The target was prefoldin subunit alpha from a Candidatus Woesearchaeota archaeon.

Target sequence: MSQKEEQKSKIIEFQVLNQKVQQLQEHLQSINNNIQELQILRNSLDELENIKENQDILIPLGQGIFVKGIIKNNNELITNVGLNIMVEKDVKETKDMVKVNILNLSKMLERTEEEMNRNIEELQKLQKEITEKEKQ

Starting binder, a 77-residue miniprotein: SPMQMMQAINALQALQKAYEKAKTEEERQKVLAQMRQVASVVEQLLEAGEGDPLVDKELHAENKKFLAEVREIIANA

Predicted structure:
């Protein structure tokens, strides 16, 4: 393999690795957004347990406009568990599911951060090699 | 994707419970059809995640075991 082909191969490798880092960053953001949504859901479930029978609630329509509603049963939830499969779950079952999901996402976040850090180190090493060869 | 896997596993767990609670043969067959569909999705996601360093290996193995349990239920129905 010629010197010119070796340099081109390293530049291509750098570009592929840089794309990988960008994909990992997008993945991290998605995981964090989902953890935040689950934390909000957990807080909403806590508030739901404290709502009394026939208590008025405000349902937002947007732009600071609300309609009054009541919750018929604060312990029966209708949940899309995926693939548009709707099931009834009580609040305790839903809290348990949220807890497990947050734990699994947190483990995945850690693995993704570790993988990203390894790829960033490799990217920096390749950039240094490419820059040093260009000075020659 | 791990989010897709999480959703599919949750759906499969809910369907397994619904199968146990079904009181008519019509309900049972409807749930079985959904179990087969979701089990196929779980299988595809497990294959896509095989060898992926971002996938939790312990959780991946647990999901494989759960899919096998569900497939035994489907086969014996």
């Amino acid at each position: 393999m010629s010197q010119k082909e070796e340099q081109k191969s390293k530049i291509i490798e750098f570009q592929v690795l840089n794309q990988k880092v960008q994909q990992l960053q997008e993945h991290l953001q998605s995981i964090n957004n989902n953890i935040q949504e689950l934390q909000i859901l957990r807080n909403s479930l806590d508030e739901l347990e404290n709502i009394k029978e026939n208590q008025d609630i405000l349902i937002p329509l947007g732009q600071g406009i609300f309609v009054k509603g009541i919750i018929k049963n604060n312990n029966e939830l209708i949940t899309n568990v995926g693939l548009n499969i709707m099931v009834e779950k009580d609040v305790k079952e839903t809290k348990d599911m949220v807890k497990v999901n947050i734990l699994n996402l947190s483990k995945m976040l850690e693995r993704t951060e570790e993988e990203m850090n390894r790829n960033i180190e490799e990217l920096q090493k390749l950039q240094k090699e490419i820059t040093e060869k260009e000075k020659q | 994707s791990p989010m897709q896997m999480m959703q599919a596993i949750n759906a499969l767990q809910a369907l397994q419970k619904a199968y146990e609670k079904a009181k008519t043969e019509e309900e049972r067959q409807k749930v079985l059809a959904q179990m087969r569909q979701v089990a196929s999705v779980v299988e595809q996601l497990l294959e896509a995640g095989e060898g992926d360093p971002l996938v939790d290996k312990e959780l991946h193995a647990e999901n494989k075991k759960f899919l096998a349990e569900v497939r035994e239920i489907i086969a014996n129905a």

All structures and binding effects here are model predictions, and experiments might show something different.

In silico, the first step, Met6His/Pro53Arg, left affinity about where it was. The starting binder had no well-defined position on the target, and these mutations, in its first helix and a loop, did not give it one. The start remained the incumbent.

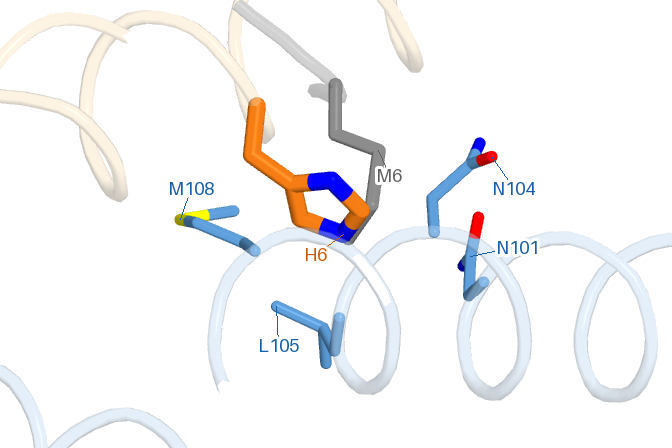
Met6His with target Asn101, Asn104, Leu105 and Met108; in the close-ups the old side chain is gray, the new one orange and the target's residues blue. Dashes in these pictures mark polar contacts in a single prediction; the text goes by what most predictions agree on, which may be fewer bonds.

Predicted binding by the Leu15Ala/Val41His variant trailed the incumbent's. It gave up hydrophobic side chains on the first and second helices, but with neither design reliably docked, no contact could account for the loss.

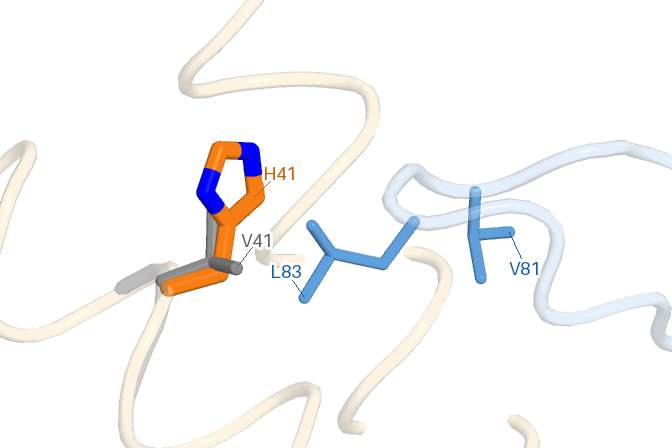
Val41His with target Val81 and Leu83, the old binder laid onto the new pose.

Met6Leu/Leu54Gln was also a computed loss for binding. The helix position stayed hydrophobic while the loop position turned polar. The placement was still uncertain, so the cause remained open.

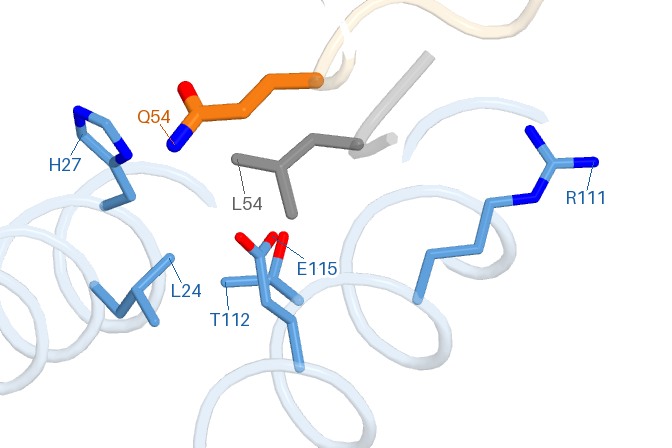
Leu54Gln with target Leu24, His27, Arg111, Thr112 and Glu115.

Ala11Met/Val55Tyr was expected to leave the complex essentially unchanged in strength. Met11, on the first helix, grazed target Val81, and Tyr55, in the loop, just reached target Arg111. Such glancing contacts probably buried too little surface to matter, and the pair was dropped.

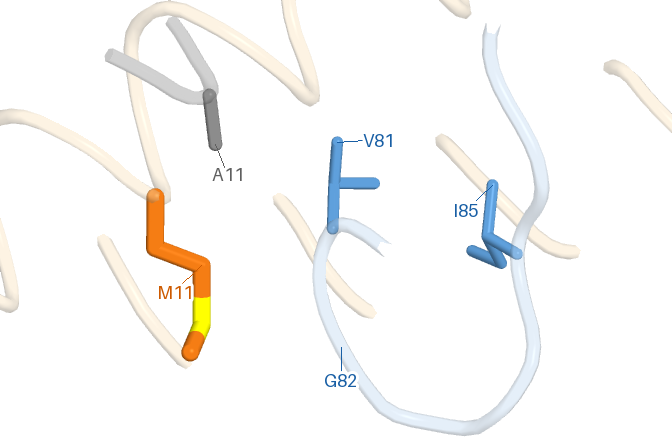
Ala11Met with target Val81, Gly82 and Ile85.

In the model, Leu15Glu/Lys57Arg did not appreciably alter affinity. Glu15 formed a salt bridge with target Lys89, while Arg57, on the third helix, found no lasting partner. An ion pair may barely repay the cost of shedding water, and the start stayed in place.

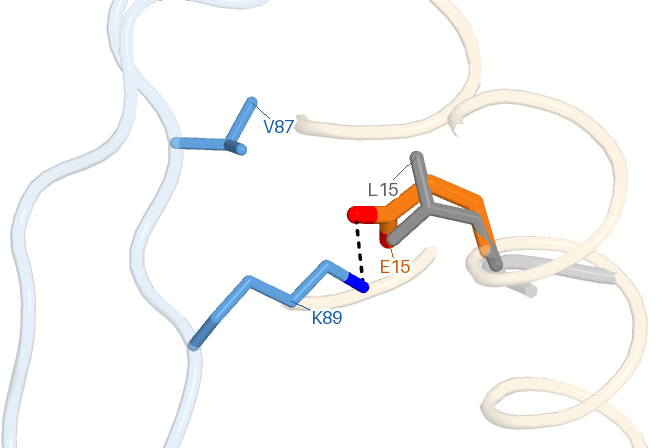
Leu15Glu with target Val87 and Lys89, the old binder laid onto the new pose.

The Met3Phe/Asn63Leu variant surpassed the start in predicted binding and became the incumbent. Where there had been no dependable docking, Phe3 on the first helix now lay against the target's helical residues Asn34 and Leu105. Leu63, on the third helix, made no persistent contact. A rigid aromatic ring settling against a leucine was the likelier explanation, although the two mutations were not tested separately.

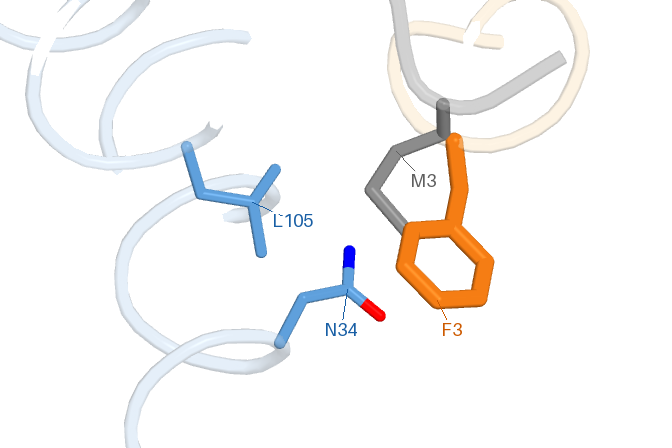
Met3Phe with target Asn34 and Leu105.

Gln7Asp was computed to be binding-neutral and was set aside. On the binder's first helix, both side chains rested against Gly82 in a target strand, so shortening the residue and adding a charge preserved the contact.

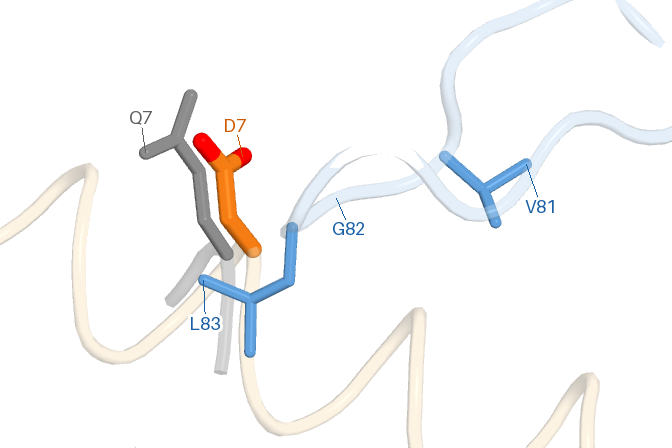
Gln7Asp with target Val81, Gly82 and Leu83.

Gln7Asp/Glu58His was expected to strengthen the complex, and both mutations were carried forward. Asp7 again met target Gly82. On the third helix, Glu58 had both leaned on target Arg111 and formed a salt bridge with it, and His58 kept only the packing. Since Asp7 alone had been neutral, the gain pointed to His58, by itself or in concert with Asp7. An imidazole can sit well against arginine, though the contacts did not show why that should beat an ion pair.

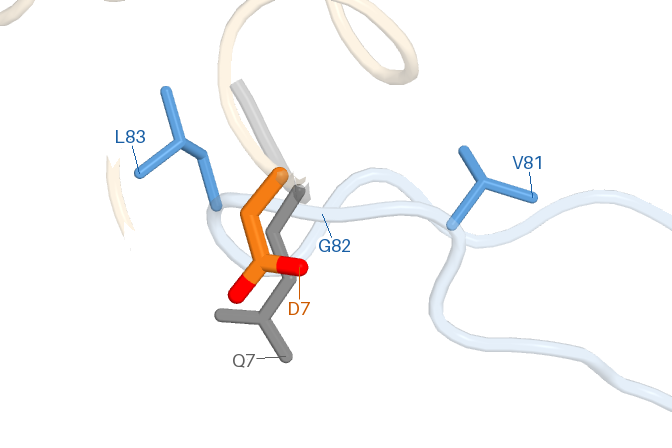
Gln7Asp, as paired with Glu58His, beside target Val81, Gly82 and Leu83.

In silico, Ala11Trp/Gln34Ile lowered affinity sharply. Binder Ala11 had nestled against target Gly82, Leu83 and Ile85, while Gln34 on the second helix skimmed Ile85. The variant no longer docked convincingly. An indole may have been too large for the space the methyl group had filled, but Ile34 could have contributed.

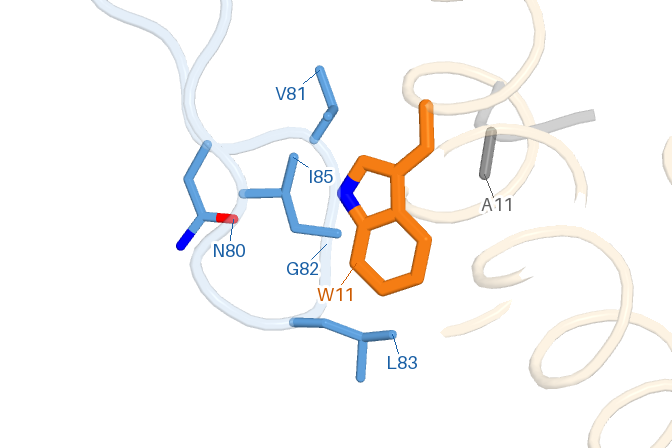
Ala11Trp with target Asn80, Val81, Gly82, Leu83 and Ile85.

Modelled binding by the Gln34Ser/Val38Leu variant fell far behind the incumbent's. Both second-helix residues had faced target Ile85, Val38 closely and Gln34 only marginally, and again the binder lost its defined position. Leucine may have crowded a snug contact, though this step and the previous one also shared the removal of Gln34.

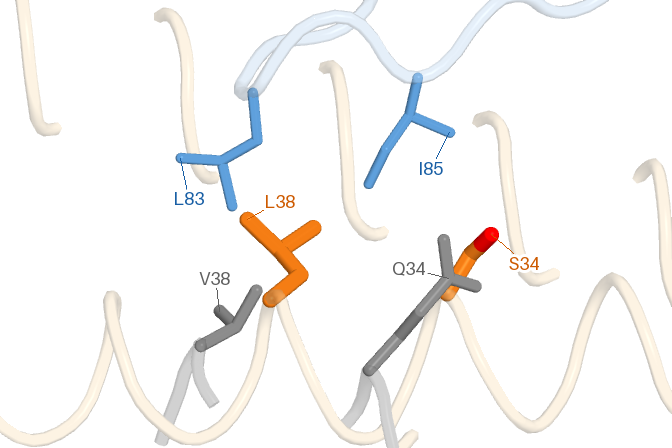
Val38Leu and Gln34Ser with target Leu83 and Ile85.

Ala8Ser was a predicted loss for binding. Either residue only brushed Leu83 in the target's loop, and binder Val38 picked up a contact with that leucine. The contacts explained little, although serine favors a helix less than alanine does and its hydroxyl is a poor match for a hydrocarbon neighbor.

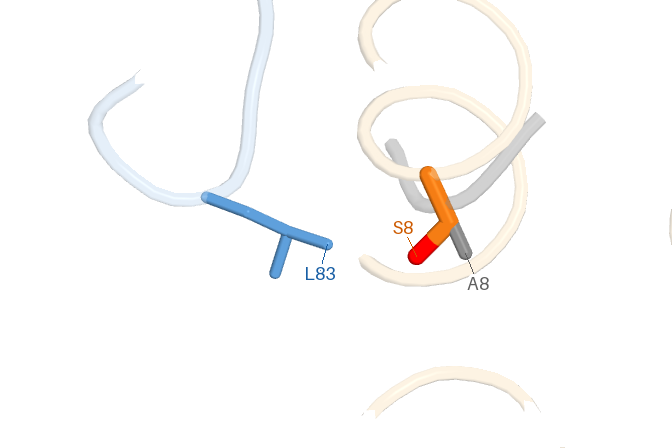
Ala8Ser with target Leu83.

Leu15Phe/Asp56His was expected to weaken the complex severely. Leu15 had covered target Ile85, and Asp56 in the binder's loop had formed a salt bridge with target Arg111. With both replaced, the binder could not be placed reliably. The extra bulk, the missing charge or both could have been responsible.

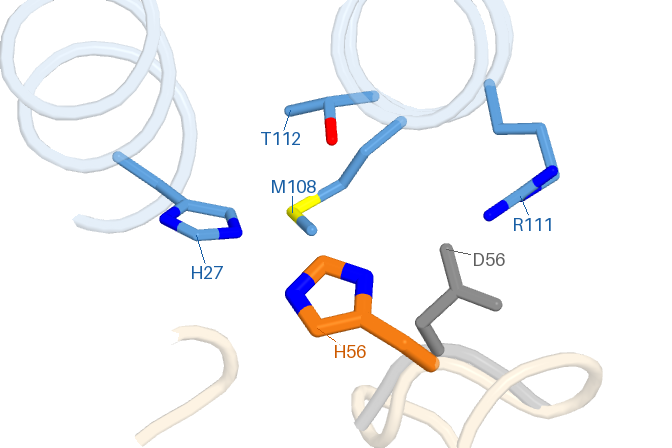
Asp56His with target His27, Met108, Arg111 and Thr112, the variant laid onto the earlier design's pose.

In the calculation, Asn10His reduced affinity. Asn10 on the first helix had made only faint contact with target Val81 and Asn101, whereas His10 pressed against Val81 and hydrogen-bonded to Asn101. The interface looked richer, and the contacts gave no reason for the loss.

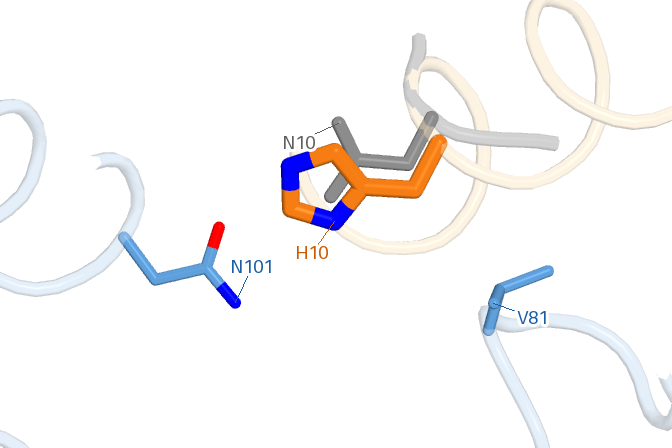
Asn10His with target Val81 and Asn101.

Predicted binding by the Asp56Glu variant trailed the incumbent's by a wide margin. Glu56 still touched target Arg111, but the salt bridge was gone. Binder His58 also let go of Arg111 and Ala11 left target Ile85, while Ala14 gained a contact with target Val81. The charge was unchanged, so the extra methylene presumably spoiled the geometry. Together with the His56 variant, this suggested a need for a short acidic side chain.

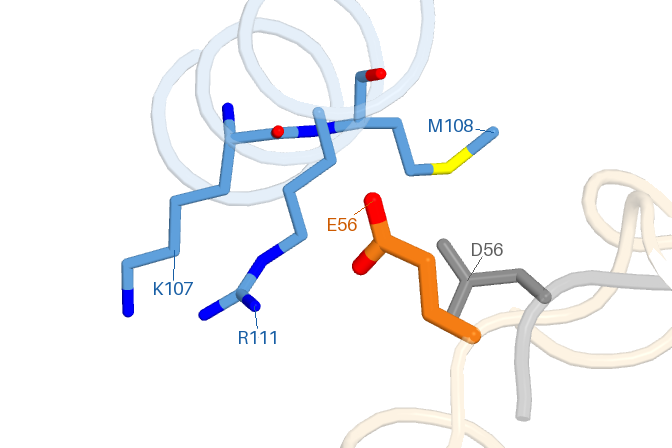
Asp56Glu with target Lys107, Met108 and Arg111.

Pro2Asn was a large computed gain for binding and gave the new incumbent. At the start of the first helix, Pro2 had simply rested on target His27. Asn2 kept that contact, added a hydrogen bond to the histidine and reached target Met108. Elsewhere, binder Pro53 came up against target Lys20, and Ala11 lost touch with Ile85. The amide probably suited this spot because it offered His27 a polar partner, which proline's ring could not.

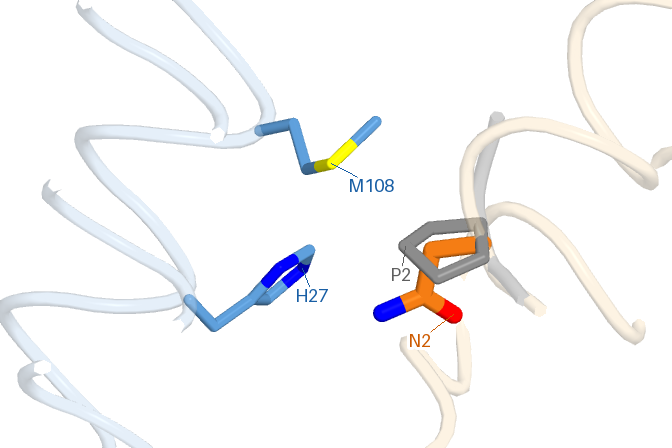
Pro2Asn with target His27 and Met108.

Leu54Asn was expected to weaken the complex. From the binder's loop, Leu54 had lain across Gln23 and Leu24 on a target helix. Asn54 instead hydrogen-bonded to target Lys20, and Pro53 traded its packing against that lysine for a backbone hydrogen bond. Binder Ala14 gained target Val81, while Asp7 lost Gly82. The new polar bonds apparently did not replace the buried leucine, in keeping with the earlier loss for the pair containing Gln54.

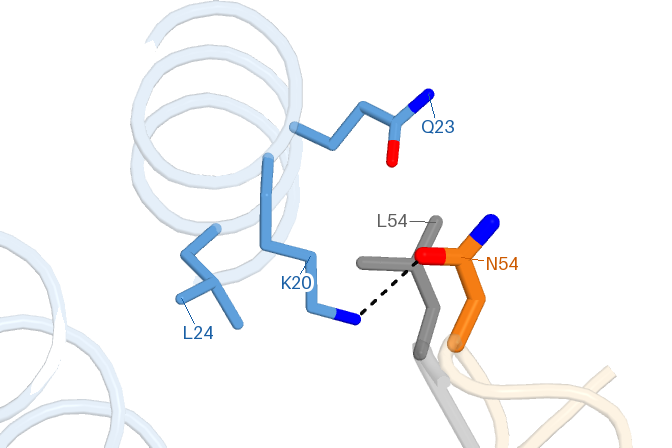
Leu54Asn with target Lys20, Gln23 and Leu24.

In silico, Ala14Pro cut affinity steeply. Ala14 had sat just within reach of target Val81, Ile85 and Val87. Pro14 bore more firmly on Val81, but the contacts of binder Asp7 with Gly82 and Pro53 with Lys20 disappeared. Proline lacks the backbone NH needed in mid-helix, so it probably distorted the helix carrying much of the interface.

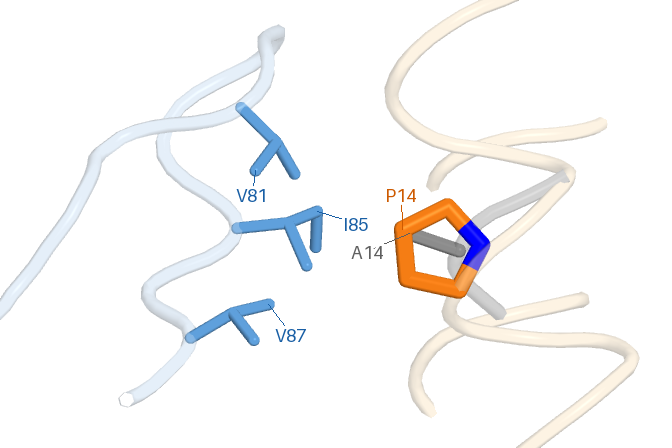
Ala14Pro with target Val81, Ile85 and Val87.

The Phe3Leu/Val41Gln variant fell short of the incumbent in predicted binding. Phe3 had been surrounded by target His27, Ser30, Ile31, Asn34, Leu105 and Met108, of which Leu3 retained only Met108. On the second helix, Val41 had been seated against target Leu83, which Gln41 scarcely reached. Binder Ala14 and Leu59 gained contacts with Val81 and Met108, respectively, and Asp7 lost Gly82. Both mutations eroded hydrophobic packing, so neither could take the blame alone.

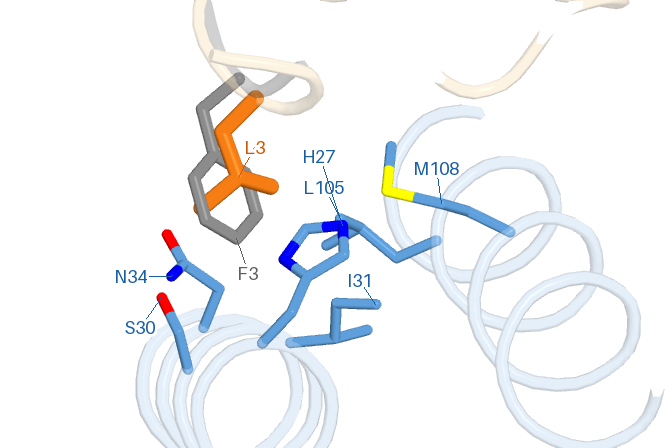
Phe3Leu with target His27, Ser30, Ile31, Asn34, Leu105 and Met108.

The best design overall therefore carried Pro2Asn/Met3Phe/Gln7Asp/Glu58His/Asn63Leu. It was predicted to bind far better than the start, through a confidently modelled interface.

Final sequence: SNFQMMDAINALQALQKAYEKAKTEEERQKVLAQMRQVASVVEQLLEAGEGDPLVDKHLHAELKKFLAEVREIIANA

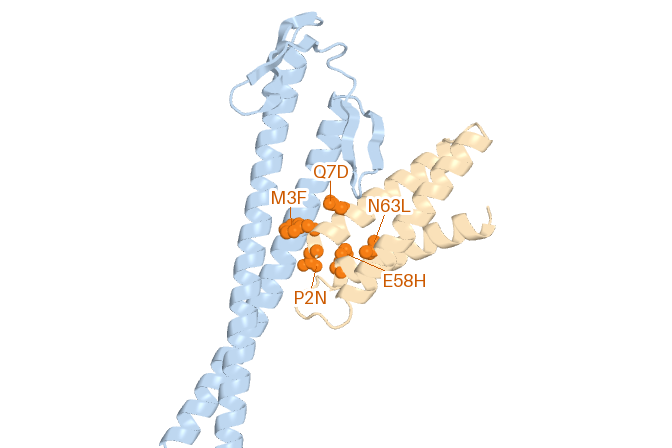
The whole final complex, with the target pale blue, the binder pale orange and the side chains that differ from the start as orange spheres.

Taken together, the predictions favored a binder anchored on the target's helices by the start of its own first helix. That meant a small hydrogen-bonding residue at position 2 for target His27, an aromatic ring at position 3 among Ile31, Leu105 and Met108, and Met6 alongside, against Asn104, Leu105 and Met108. On the target's Gly82, Leu83 and Ile85, they favored keeping the modest hydrophobic side chains of binder Ala11, Leu15, Val38 and Val41, though these were only varied in pairs. Binder position 7 accepted glutamine or aspartate. In the binder's loop, Pro53 met target Lys20, position 54 was best left hydrophobic for Leu24, and position 56 called specifically for aspartate to pair with Arg111, with His58 beside it on the third helix.

The predictions argued against extra bulk facing target Ile85, proline in the middle of the first helix, serine at binder position 8, histidine at position 10 and a longer acid at position 56. They also gave no support to trading hydrophobic packing for a new hydrogen bond. The clearest gain from a polar contact came where the existing packing was kept.